Reading the interface of a minibinder for a glutaredoxin-related protein

The starting design was a 63-residue minibinder of three helices, modelled against a glutaredoxin-related protein from Eubacteriales. Every structure and binding effect described here is a model prediction, and experiments might find otherwise.

Target sequence: MAEIKYNYEKEQNRVAAYDGSKCVGTCEYTAPGSIWIITHTKVDPAYGGQGIAGALVDGVMQEAKKAGVKVKPFCSYAAKLFQKNPAYGEQEDHSVITVYGMPTCPDCAYVDAQIADHPSFQFVDVGAHVKNLKAFLRVRDKSPVFDDAKENGYAGIPCFVLADGTVTLSPEAVGLQPKPAEGKACRLDGSGC

Starting binder: QTEEEQFEEFMEALDRFDELLSEPDGSPEEREEAFEAFKEVMTKYYPKLALLILEPFERRYRQ

In silico complex, binder last:
């Protein structure tokens, strides 16, 4: 009978499961602004069927409760647990993350495909209406996250605005994946949009 | 003029542009004048950004 030990690894934003020294599973989250987002729950297939995934998610939920933050369950396993467990449902964050972008921007299109019909996101096309452009420019003019974009002539899209006013240009910070670089390792010049 | 005053002047100009382009019975000449005014305002206040932002509006307005 394997004795599985669970460890809150705060520096890695995860709860990890160990069989001795071997990590056999993790539940990972991001912590943008005042919320947590569970992004991945993984268990070594050799350890399947032992309740490890549920214990990993529960570990994250207990730490989020201690931290006083609500949680978005982006991974499918966590989402199912939230539907079945009323206590987790009470800890769920329902705020909407606003994504400013343009459909003609390849990085924005890649993000938009991930968030289609997702209740936690709203895509705002800054080229569709003046009011959308104005909303984006007010964020861009105030937030220091755009300093590099302004200096280098980039638009600064896609950009992500949380309900608490936190702004990030990182899809990963809000539980999304950035467009992969072309080629094997990276873009030839090492730059993005 | 301060940067904040320039920004608010720009935002008011965008509101006027939006109103002009939203008129359902505006003449083609009036719509063209409104678009050119919008383009001038964007270029004056955001010269580096204008080319990135103006293309979608131009395509939409001219189609």
């Amino acid at each position: 009978m394997a004795e599985i030990k669970y460890n809150y690894e705060k520096e890695q934003n995860r709860v990890a499961a160990y069989d001795g020294s071997k990590c056999v599973g993790t539940c990972e989250y991001t912590a943008p602004g005042s919320i947590w987002i569970i992004t991945h729950t993984k268990v070594d297939p050799a350890y399947g069927g032992q309740g490890i995934a549920g214990a990993l998610v529960d570990g994250v939920m207990q730490e989020a409760k201690k931290a006083g933050v609500k949680v978005k369950p982006f991974c499918s396993y966590a989402a199912k647990l939230f539907q079945k467990n009323p206590a987790y449902g009470e800890q769920e964050d329902h705020s909407v993350i606003t994504v400013y972008g343009m459909p003609t921007c390849p990085d924005c299109a890649y993000v938009d495909a991930q968030i289609a019909d997702h209740p936690s996101f709203q895509f705002v096309d800054v080229g569709a209406h003046v009011k959308n452009l104005k909303a984006f420019l007010r964020v861009r003019d105030k937030s220091p996250v755009f300093d590099d974009a302004k200096e280098n002539g980039y638009a600064g899209i896609p950009c992500f605005v949380l309900a608490d006013g936190t702004v990030t240009l990182s899809p990963e910070a809000v539980g999304l994946q950035p467009k992969p670089a072309e080629g094997k390792a990276c873009r030839l010049d090492g730059s993005g949009c | 003029q301060t940067e904040e005053e320039q920004f608010e002047e720009f935002m008011e100009a965008l509101d006027r542009f939006d109103e002009l382009l939203s008129e359902p019975d505006g003449s083609p000449e009036e719509r063209e004048e409104a678009f050119e005014a919008f383009k001038e305002v964007m270029t004056k206040y955001y010269p580096k950004l204008a080319l990135l932002i103006l293309e979608p509006f131009e395509r939409r307005y001219r189609q």

The binder's first helix lay along the target's V130, K134, L137 and R138, with salt bridges from E8 to R138 and from D15 to K134. Its second helix brought F38 and M42 against the target's L133, while its third reached M102, A155 and the loop around G127. Throughout, residues numbered above 100 belong to the target and the rest to the binder. Each round mutated the template, meaning the best design up to that point.

Round 1 made D15E+R59L, and predicted recognition of the target deteriorated. E15, in the first helix, kept the salt bridge to K134, and position 59 had no steady contact before or after. Elsewhere, E8 lost R138, M42 lost L133 and Y46 lost L137. The pairing left it unclear which mutation was responsible.

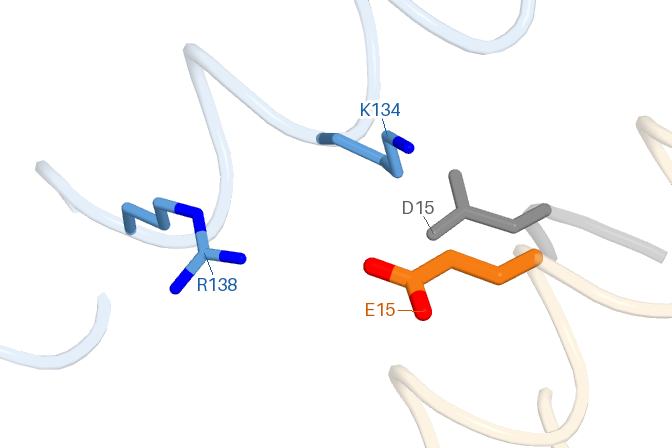
D15E beside the target's K134 and R138, with the old side chain gray, the new one orange and target residues blue. In every panel, a dashed line is a polar contact in that particular model; the discussion ignores those that don't recur across predictions.

For M42H, in round 2, predicted binding was lower. The methionine had rested against L133, whereas histidine found no lasting partner. F38 and Y46 also lost their hydrophobic contacts, although L14 gained L133. A rigid, polar ring probably suited this greasy patch less than a flexible, nonpolar chain.

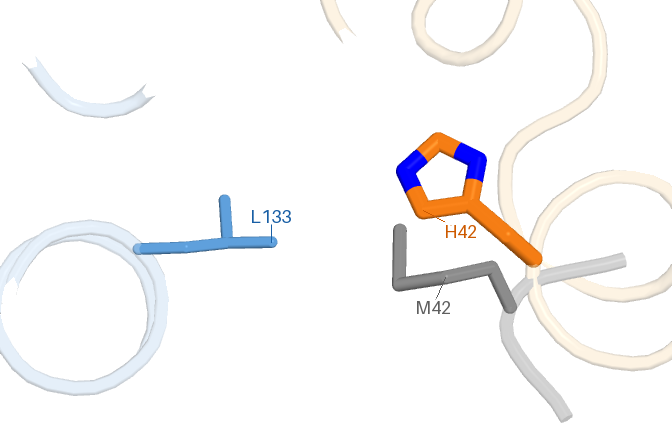
M42H near the target's L133.

Round 3 brought I53F, which did little to modelled binding. In the third helix, isoleucine had touched L133, and phenylalanine extended to M102, V126 and F136 as well, while F38 lost L133. There was evidently room for a ring, but the wider contact brought no clear advantage, so I53 stayed.

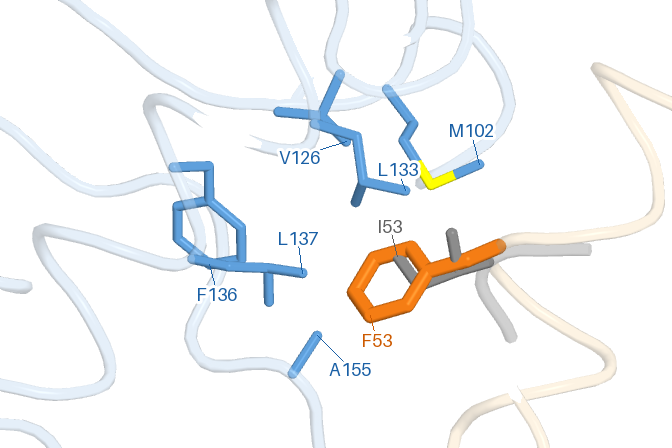
I53F among the target's M102, V126, L133 and F136.

The R60K variant of round 4 showed essentially unchanged predicted binding. Lysine preserved the hydrogen bond to the backbone of A128, though it gave up arginine's packing against that residue. Either long, basic side chain seemed able to serve as the donor, and the template kept arginine.

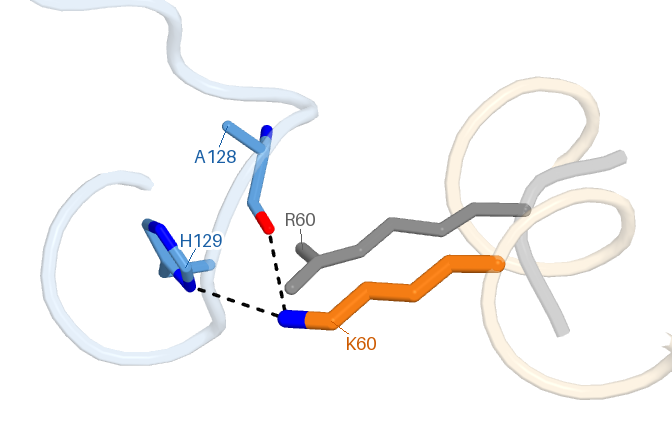
R60K beside the target's A128 and H129.

With L14I+P56Y in round 5, computed recognition fell. I14 added V130 to the existing contact with K134. Y56 retained M102 but exchanged G127 for T104, and R60 lost its hydrogen bond to A128. The bulky tyrosine may have disturbed the third helix's fit against the loop, though neither mutation was tested alone.

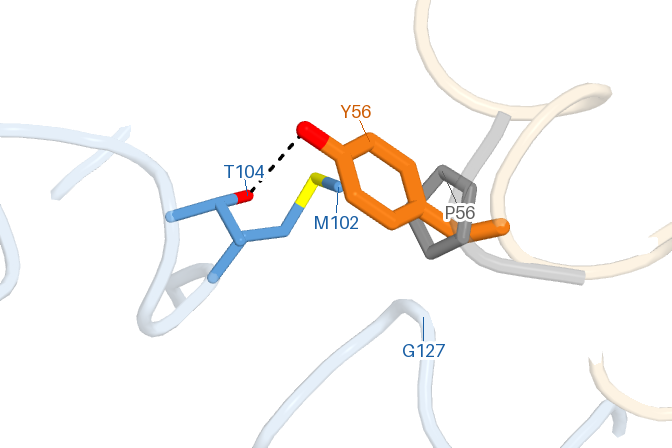
P56Y with the target's M102, T104 and G127.

For M11K, in round 6, modelled binding dropped. Methionine had lain against K134 and R138, whose long side chains offer nonpolar surface beneath their charged tips. Lysine held neither, and both the E8 salt bridge and the contact from M42 to L133 disappeared. Repulsion from those basic residues was a likely contributor.

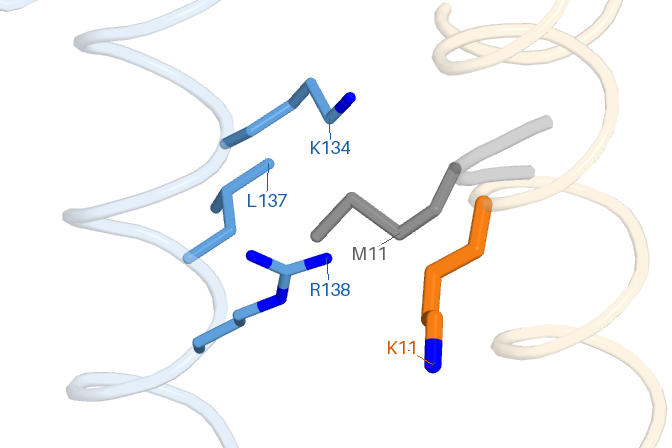
M11K near the target's K134, L137 and R138.

Round 7 turned to P56E, which left predicted binding about where it was. Glutamate touched M102 and G127 just as proline had, but placed its negative charge near the target's D125. Proline thus appeared dispensable, and any cost of the like charges was small or offset. P56 was retained.

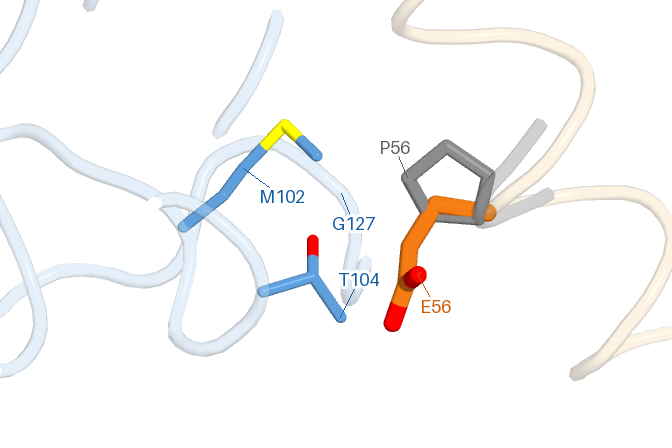
P56E with the target's M102, T104 and G127.

The Y46L variant of round 8 showed reduced computed binding. From the loop between the second and third helices, leucine still reached L137, as tyrosine had, while F7 lost R138. These small changes did not readily explain the result, although tyrosine's broad ring and hydroxyl may have suited this partly polar site better.

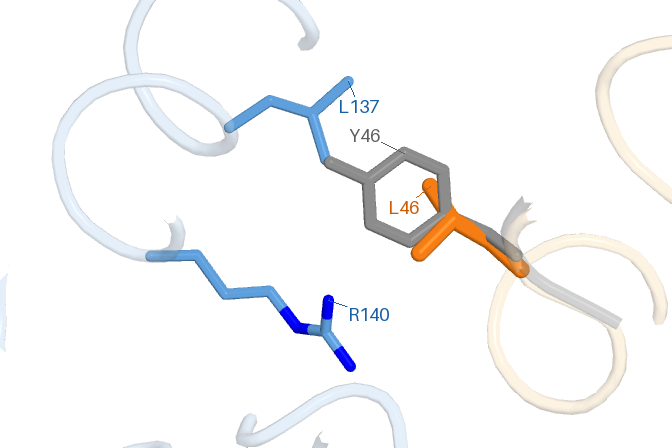
Y46L near the target's L137 and R140, with the old binder laid onto the new pose.

When L14F+D18P was made in round 9, predicted recognition weakened. F14 spread from K134 onto V130 and L133, and M42 gained L137. However, P18 lost the aspartate's contact with V130, F7 left L137, and E8 left R138. Proline lacks the backbone hydrogen needed within a helix, which made it a plausible but unproven cause.

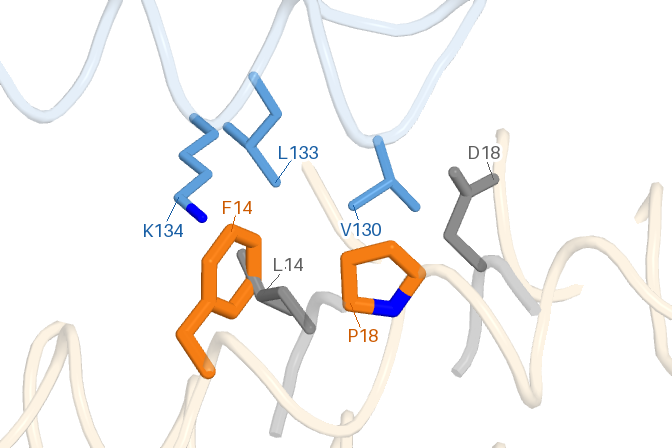
L14F+D18P beside the target's V130, L133 and K134.

For E23N+K48E, in round 10, predicted binding was higher. Loop position 23 stayed clear of the target with either residue. In the third helix, K48 had only grazed E151, whereas E48 settled against G153 and L188, and F38 lost L133. An acid may have been more welcome near the target's R140 and K150, but the effects of the mutations could not be separated. Both entered the template.

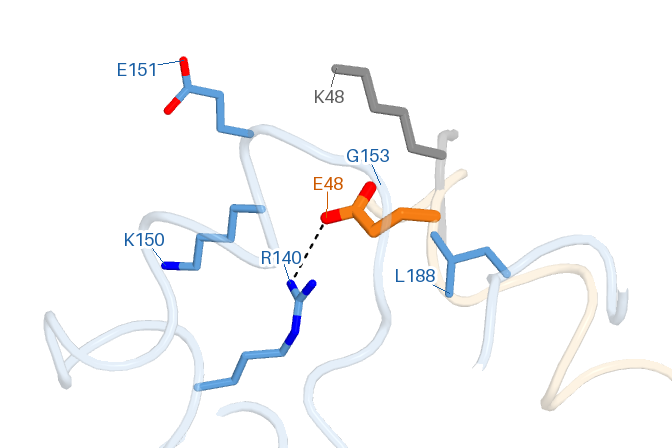
K48E among the target's R140, K150, E151, G153 and L188.

Round 11 introduced E8Y+F57M, which hurt modelled binding. Tyrosine could not replace the salt bridge to R138 and made no stable contact. M57 kept phenylalanine's partners, G127, H129, V130 and L133, while L14 gained V130 and F38 regained L133. Either the missing charge or the missing ring could have mattered.

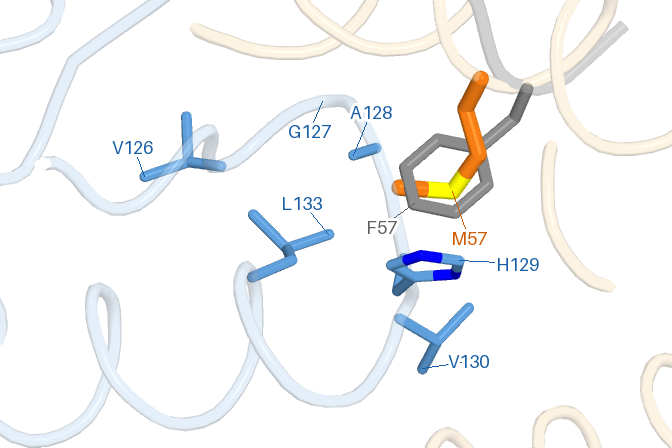
F57M against the target's G127, H129, V130 and L133.

The D15E variant of round 12 showed reduced predicted binding. Aspartate had formed a salt bridge with K134, but glutamate merely brushed K134 and R138. E8 lost R138 and M42 lost L133, although L14 and F38 gained contacts. Those same losses had appeared in round 1, where the bridge to K134 survived, suggesting that the longer acid unsettled the surrounding interface.

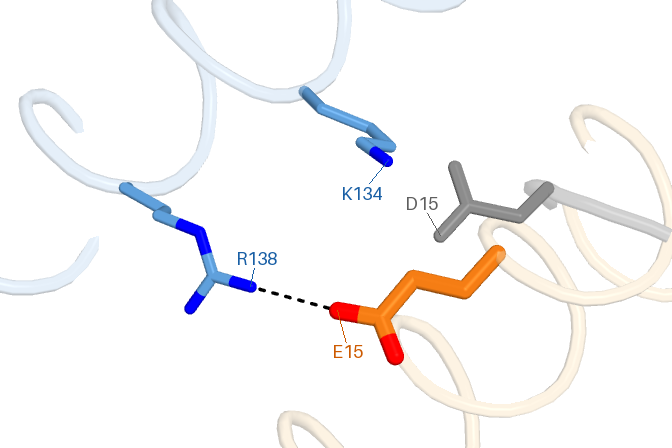
D15E near the target's K134 and R138.

Once L49I was made in round 13, computed recognition improved. Isoleucine kept leucine's contact with A155 and added R140. Farther along the third helix, I53 reached V126 and R60 hydrogen-bonded to H129, while in the loop Y46 let go of D141. Branching closer to the backbone may have seated this helix more snugly. The mutation joined the template.

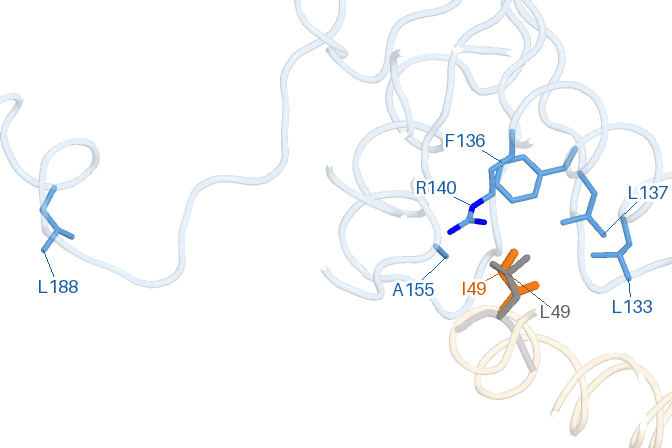
L49I among the target's F136, L137, R140 and A155.

For M11D+F57M, in round 14, predicted binding was far lower. D11 formed a salt bridge with K134 but lost R138, and M57 lost H129. F7 and E8 also gave up contacts, while L14 and Y46 gained some. Together with M11K, this suggested that position 11 needed nonpolar bulk more than either charge, although F57M may have shared the blame.

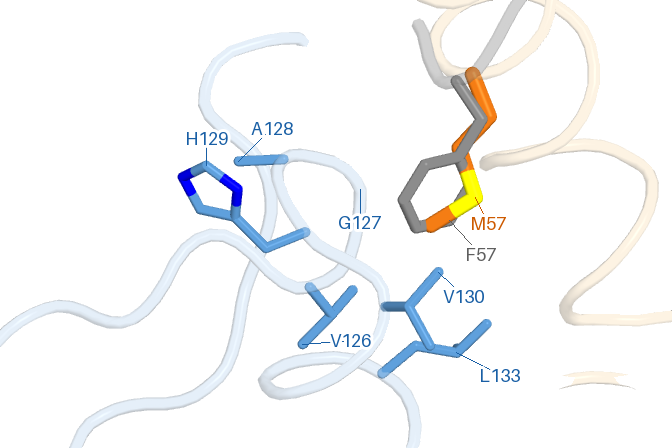
F57M with the target's G127, H129, V130 and L133.

Round 15 tried F10V, which helped modelled binding. Phenylalanine had leaned on L137 from the first helix, and valine scarcely reached it. However, L14 gained V130 and L133, and M42 gained L137. Removing the ring perhaps let these neighbours settle closer. The gain came even though E8 and M11 lost R138 and R60 lost its hydrogen bond to H129. V10 was carried forward.

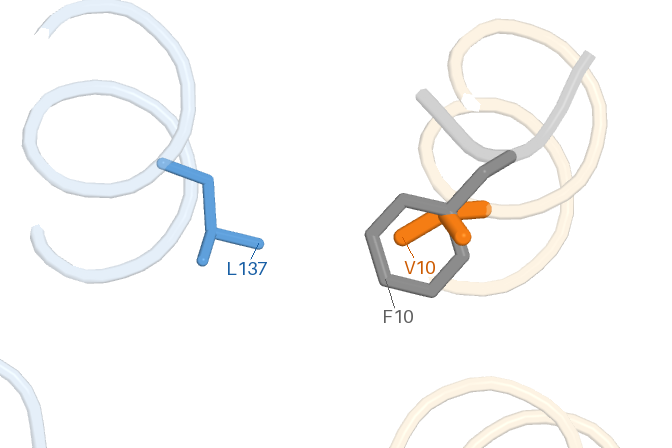
F10V beside the target's L137.

The V10L variant of round 16 showed about the same predicted binding. Leucine restored firm contact with L137, M11 and D15 engaged R138, and D18 reached K131. In exchange, L14 lost V130, and F38 and M42 lost L133. These shifts apparently balanced, so either aliphatic residue served, and valine remained.

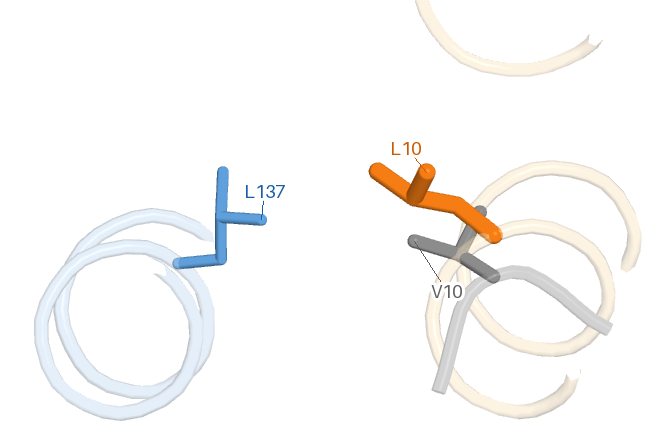
V10L beside the target's L137.

The best design overall was the template from round 15, carrying F10V+E23N+K48E+L49I. Its predicted binding was far better than that of the starting design, and its interface was modelled with confidence. In that complex, E48 formed a salt bridge with R140 and Y46 hydrogen-bonded to D141.

Final binder: QTEEEQFEEVMEALDRFDELLSNPDGSPEEREEAFEAFKEVMTKYYPEIALLILEPFERRYRQ

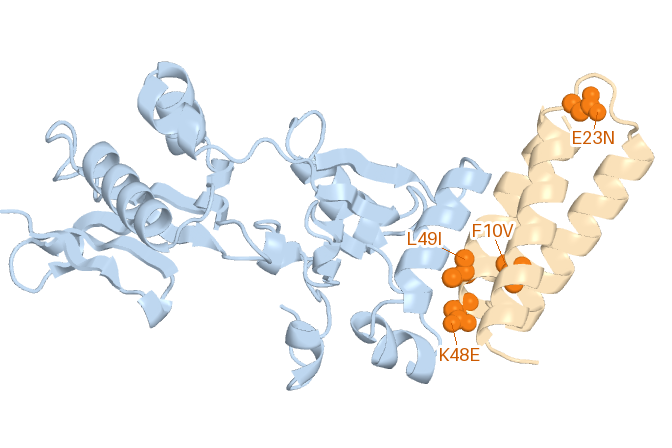
The whole final complex, with the target pale blue, the binder pale orange and the side chains that differ from the start as orange spheres.

Overall, the predictions favored nonpolar cover for the target's V130, L133 and L137, supplied by the binder's F7, M11, L14, F38, M42 and F57. Along the charged border, they favored the short acid D15 at K134, tyrosine at position 46 near D141 and, with the caveat that it arrived alongside E23N, glutamate at position 48 near R140. Isoleucine was preferred to leucine at position 49, against F136, R140 and A155, and an aliphatic residue to phenylalanine at position 10. Position 53 accepted either isoleucine or phenylalanine, and position 60 either arginine or lysine as a donor to the backbone of A128.

The predictions argued against lysine at position 11, histidine at 42, leucine at 46 and a longer acid at 15. Aspartate at 11, proline at 18, tyrosine at 8 or 56, methionine at 57, leucine at 59 and replacements for L14 fared poorly only in pairs, so they were less certain things to avoid. Extra contacts at one position did not reliably help, and the favored side chains appeared to be those that also left their neighbours well seated.